Side-chain changes in a minibinder against a MarR family regulator

The binder covered a surface running from the end of a helix, through a glycine-containing loop, across two strands to the start of another helix. This surface belongs to a MarR family DNA-binding transcriptional regulator from Actinomycetes, and it mixes acidic side chains, exposed backbone and small hydrophobic patches. All structures and effects on binding described here were computed, not measured in a laboratory.

Target sequence: MTVDEQSWGRMLVLHARIEQELSKALQRRHGLGLSEYRALGKLVAGPRGGLRMQELAEAIGLNQSSVSRMCARLEDAGLTIRDLCEDDRRGVYSVITDAGRKRYAETEPTYCAVLRTALDKAASDPELAAAVAAVRGA

Starting binder, 94 residues: SPEAQLEEILRPQRRYLRQFQRLVRKWREAKQEAAELAGSGDPEDKRRRRKAKQRAASSEAAIEQSVAVAIRRMKKNPAEKAREAKRLLRELFA

The binder met the target with its second and third helices. Each design was made from the parent, meaning the best design so far, and compared with it. Changes always refer to binder residues.

1. A62S, in helix 3, was predicted to be very harmful. The alanine had rested against the target's loop residue G78, and with serine the binder could not be placed reliably. A hydroxyl may be costly in a snug spot with little access to water.

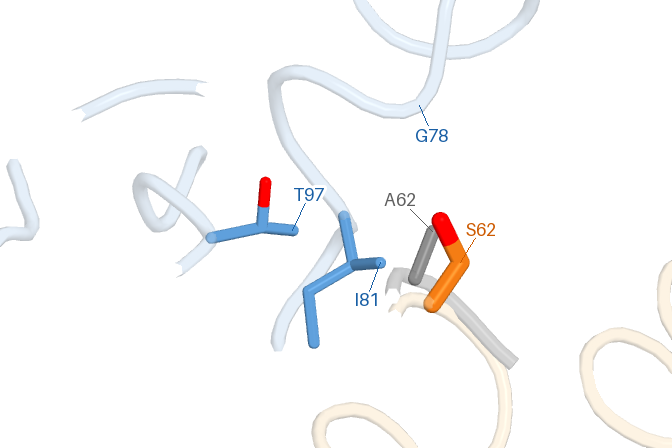
A62S near target G78, I81 and T97, with the old side chain gray, the new one orange and target residues blue. Only one of the repeated predictions is pictured each time, with dashes for its possible hydrogen bonds; the text goes by what most predictions agree on, which may be fewer bonds.

2. R14Y/R15L/R22E, all in helix 2, gave a much poorer predicted binder with no dependable pose. R14 had made no steady contact, whereas R15 had leaned on target L84 and R22 had formed a salt bridge with target D76. Glutamate could repel that aspartate, although the three changes cannot be separated.

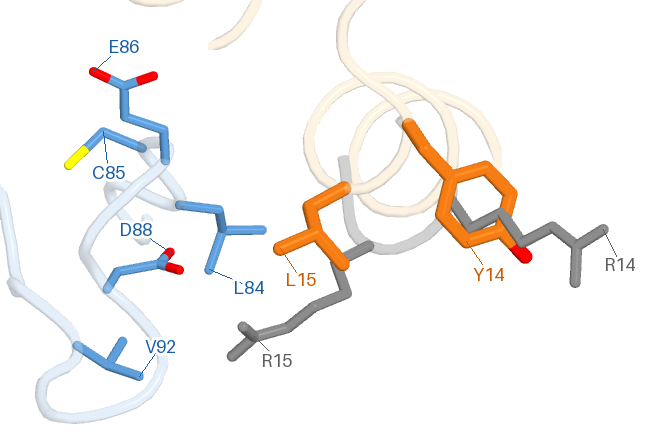
R15L and R14Y beside target L84, C85, E86, D88 and V92.

3. R22L alone was computed to be strongly unfavorable. Leucine lost the salt bridge to target D76 and found no lasting contact in exchange, suggesting that this position needs a polar group able to reach the carboxylate.

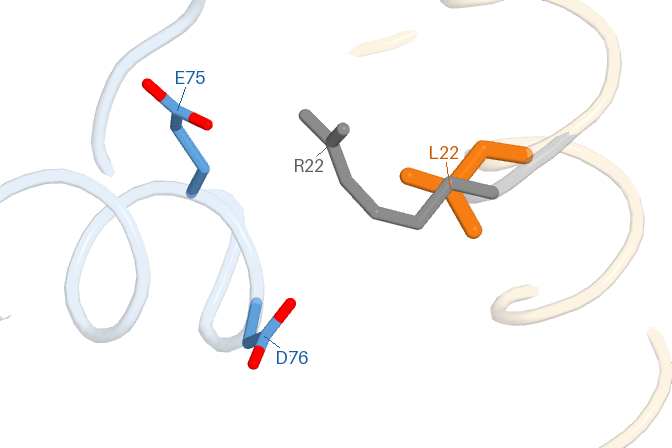
R22L with target E75 and D76.

4. Q19G, in helix 2, was far inferior by the score. Glutamine had hydrogen-bonded to the strand backbone at target R82 and lain against R82 and L84. Glycine removes that side chain and also tends to destabilize helices, and either effect might explain why no trustworthy pose emerged.

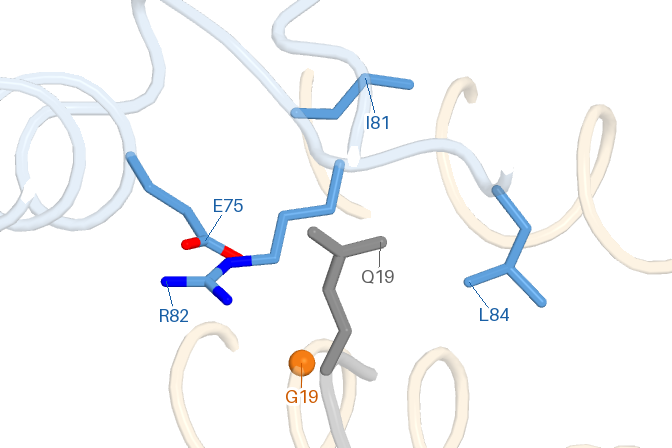
Q19G with target E75, I81, R82 and L84.

5. R15K/Q19A/A62R made a far poorer predicted binder. It altered the residues touching target L84, R82 and G78 all at once, and the binder's placement became uncertain. Alanine cannot supply glutamine's hydrogen bond, and arginine may be too large beside G78, but neither was tested alone.

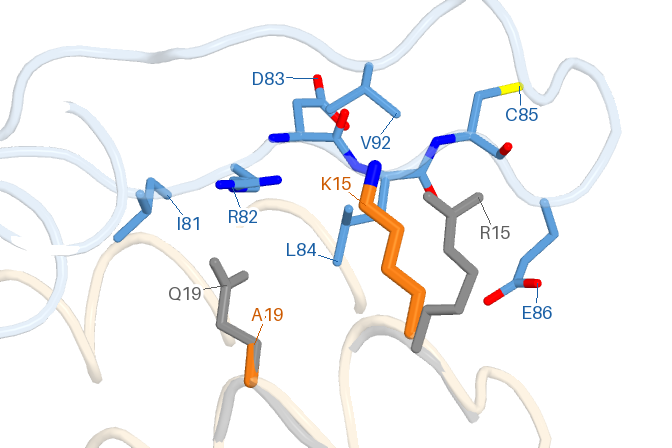
R15K and Q19A, overlaid on the parent's pose, near target R82, D83 and L84.

6. A62F was computed to be highly unfavorable. Alanine's contact with target G78 gave way to a complex that could not be modelled with confidence. Together with the serine result, this suggested that the site accepts neither added bulk nor added polarity.

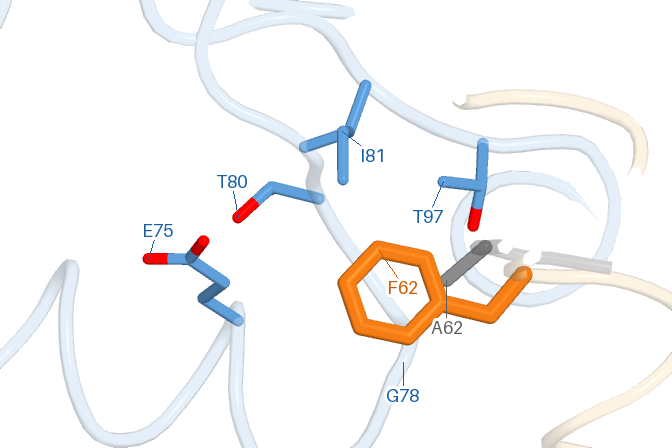
A62F among target E75, G78, T80, I81 and T97.

7. R15F produced a much better predicted binder and became the parent. Arginine had touched only target L84, while the ring lay against both R82 and L84. Elsewhere, binder Q65 gained contact with target I81, and binder R73 hydrogen-bonded to the backbone of target L84. A broad nonpolar face probably suits the patch formed by the target's leucine and the aliphatic stem of its arginine.

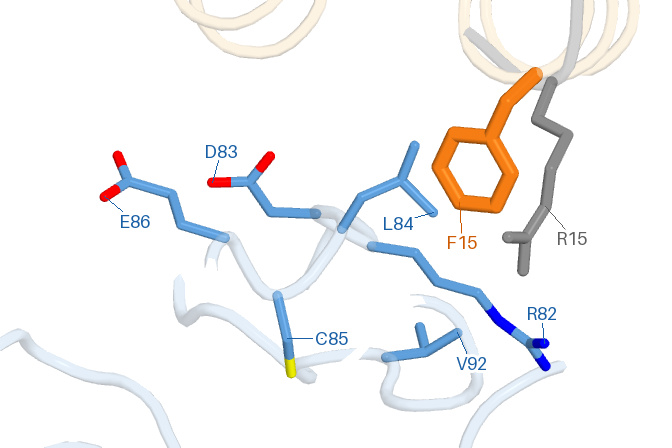
R15F beside target R82, D83, L84 and V92.

8. F15H/R22S/R47K was predicted to be very harmful. Histidine kept contact with target L84 but not R82, serine lost the faint contact R22 had with target D76 in this parent, and binder K26 lost its salt bridge to D76. Position 47, in helix 3, made no steady contact either way. The losses along helix 2 were the likely cause.

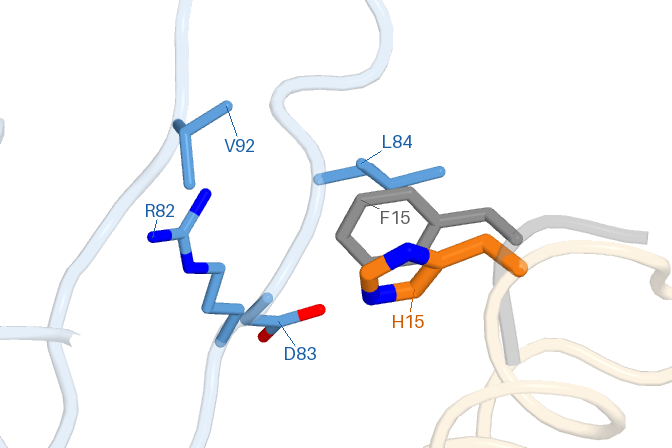
F15H with target R82, D83, L84 and V92.

9. By the score, S59K/S66F, in helix 3, was far inferior. Where S59 had only grazed the target, lysine made a salt bridge and a backbone hydrogen bond with D76, and position 66 stayed against target I81. However, binder Y16 and Q19 lost their hydrogen bonds to the strand backbone, and binder K26 no longer rested on D76. The new bonds apparently did not repay those losses.

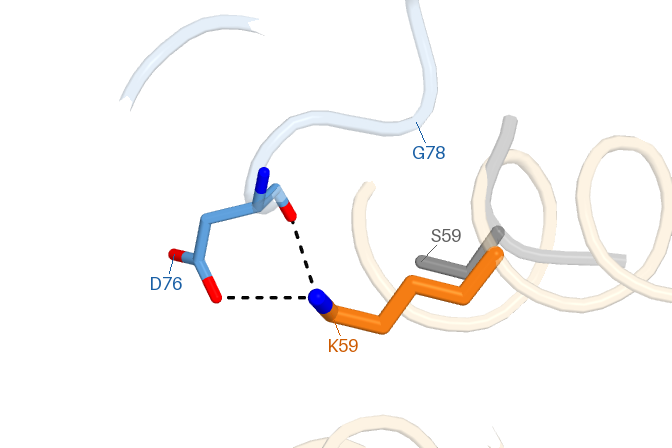
S59K with target D76 and G78.

10. R47M/S58R/S66D was computed to be strongly unfavorable and yielded no reliable pose. R47 had lacked a steady partner, while S58 had sat against target G78 and S66 against target I81. Arginine may have crowded the loop, or aspartate may have put a charge against the hydrophobic isoleucine.

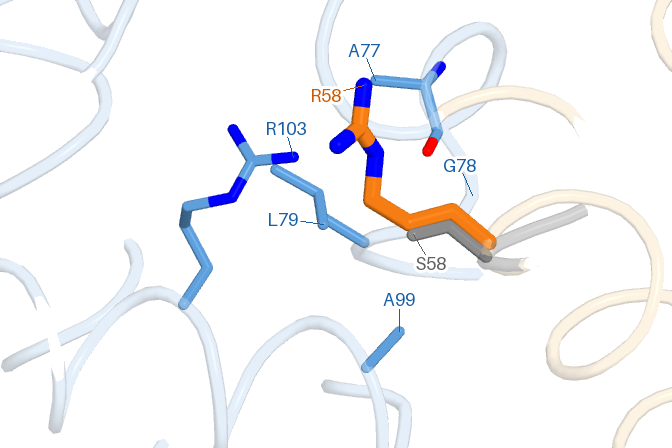
S58R, overlaid on the parent's pose, near target A77, G78, L79, A99 and R103.

11. Y16F/Q19N/Q54E gave a much poorer predicted binder. Without its hydroxyl, residue 16 still touched target D83 and L84 but hydrogen-bonded to neither. The shorter N19 bonded to target E75 instead of the R82 backbone, and E54 lost a marginal contact with target R103 and E106. The binder shifted, losing the contacts of its S58 and A62 with target G78 and the salt bridge from its K26. The strand hydrogen bonds may have helped hold it in register.

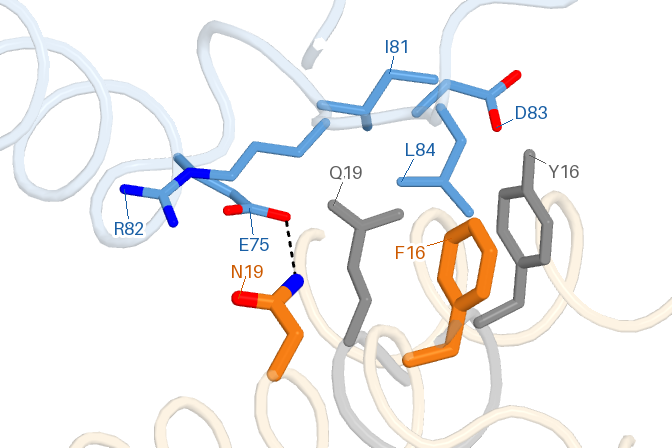
Y16F and Q19N with target E75, I81, R82, D83 and L84.

12. K51F/S66L/V67M, in helix 3, was predicted to be helpful and was carried forward. K51 had made no steady contact, but phenylalanine lay across target R28, R29, H30 and G31, where a helix ends in a loop. L66 touched target I81 more lightly than serine had, and position 67 stayed out of the interface. Binder S58 gained a hydrogen bond to the backbone of target A77, although binder Y16 lost its hold on target L84 and binder R47 approached the like-charged target R28. The new aromatic contact plausibly drove the gain, but it was not isolated.

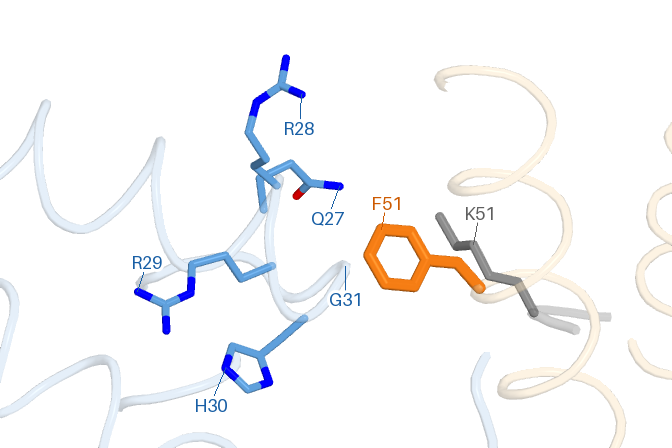
K51F beside target Q27, R28, R29, H30 and G31.

13. F15M/R22H was predicted to be harmless but no improvement, so the parent stayed. Methionine kept target D83 and L84 while giving up R82 and V92, and histidine replaced the salt bridge to target D76 with a hydrogen bond. Each seemed to preserve the essential chemistry, nonpolar at 15 and polar at 22.

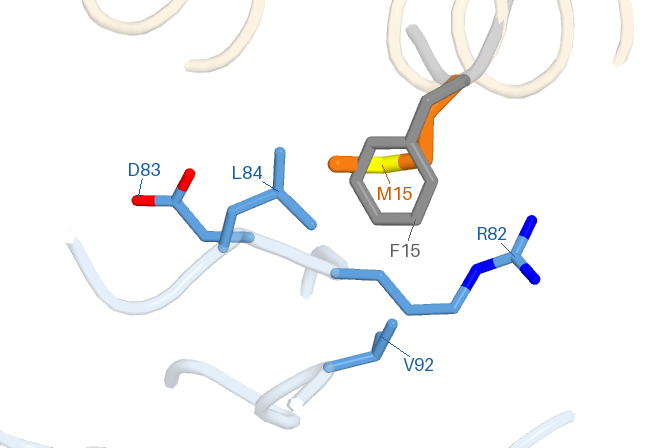
F15M with target R82, D83, L84 and V92.

14. K26T/F51Y/R55M was greatly inferior by the score. The short threonine lost the salt bridge to target D76, and tyrosine did not hold the patch from target R28 to G31, perhaps because its hydroxyl was hard to accommodate. Closer contact between M55 and target A77 did not compensate, nor did new bonds from binder Q65 and R73 to target I96 and E86.

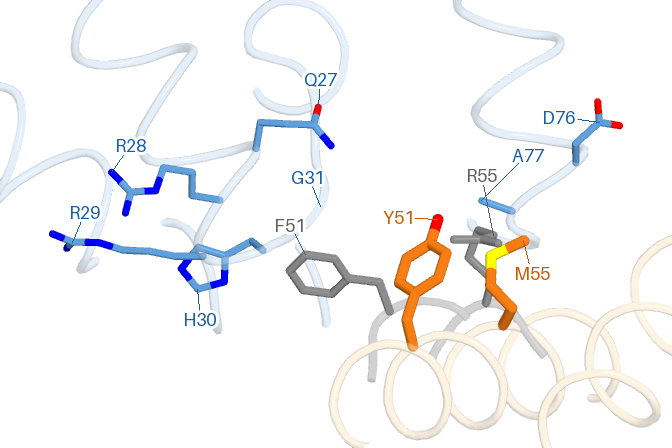
F51Y and R55M with target Q27 through G31, D76 and A77.

15. Y16N/A62F was computed to be very unfavorable, leaving the pose unresolved. Y16 had hydrogen-bonded to target D83, and A62 had sat against target G78. Since A62F alone had fared as badly in design 6, crowding at the loop may be explanation enough.

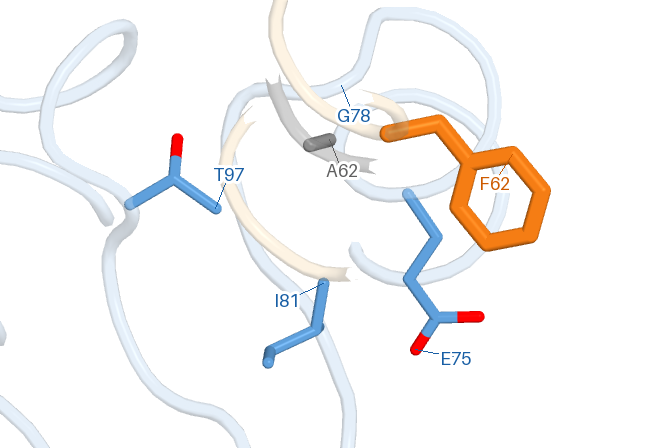
A62F, overlaid on the parent's pose, near target E75, G78, I81 and T97.

16. S59L/A61V, in helix 3, was superior by the score and became the parent. Leucine settled against target A77 and G78, which serine had only brushed, and valine reached target D98 and A99, where alanine had made no steady contact. Binder S58 switched its hydrogen bond from target A77 to R103, binder R55 closed onto A77, and binder Q65 bonded to the backbone of target I96. Moderate nonpolar bulk probably filled space around the unchanged A62.

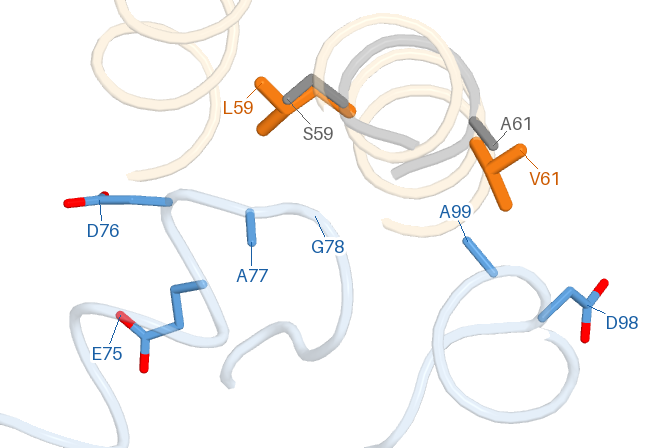
S59L and A61V near target A77, G78, D98 and A99.

17. F15M/F51L/V61N was computed to be about neutral and was not kept. M15 again gave up target R82 and V92, and L51 held target H30 and G31 but not R29. N61 hydrogen-bonded to the backbone of target D98 and A99, where valine had simply rested. Binder Q65 lost its bond to target I96, while binder E44, R47 and R50 gained contacts with target R28 or R29, so gains and losses may have balanced.

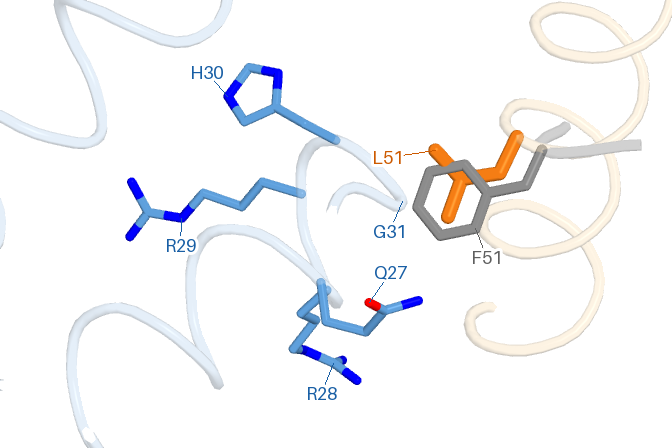
F51L beside target Q27, R28, R29, H30 and G31.

Design 16 was the best overall, a far better predicted binder than the start, with a confidently modelled interface. It carried R15F/K51F/S59L/A61V/S66L/V67M.

Final sequence: SPEAQLEEILRPQRFYLRQFQRLVRKWREAKQEAAELAGSGDPEDKRRRRFAKQRAASLEVAIEQLMAVAIRRMKKNPAEKAREAKRLLRELFA

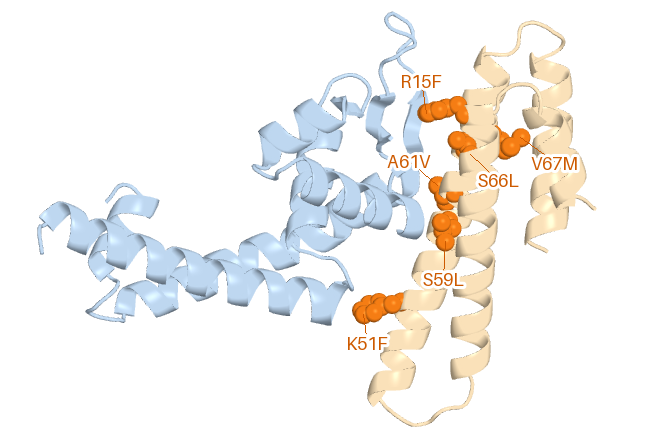
The final complex, with the target pale blue, the binder pale orange and side chains that differ from the start as orange spheres.

On binder helix 2, the predictions favored phenylalanine, or possibly methionine, at 15 over target L84, with Y16 and Q19 hydrogen-bonding to the same strand. They also favored polar partners for target D76: arginine, or possibly histidine, at 22 and lysine at 26. On helix 3, they favored alanine at 62 against target G78, with Q65 bonding to the target backbone and R73 pairing with target D83. Changes tested only in combination supported phenylalanine or leucine at 51 near target H30, leucine at 59 and 66, and valine or asparagine at 61. The predictions argued against bulk or a hydroxyl at 62, shortening Q19, leaving target D76 without its partners, and adding contacts at the expense of several existing ones.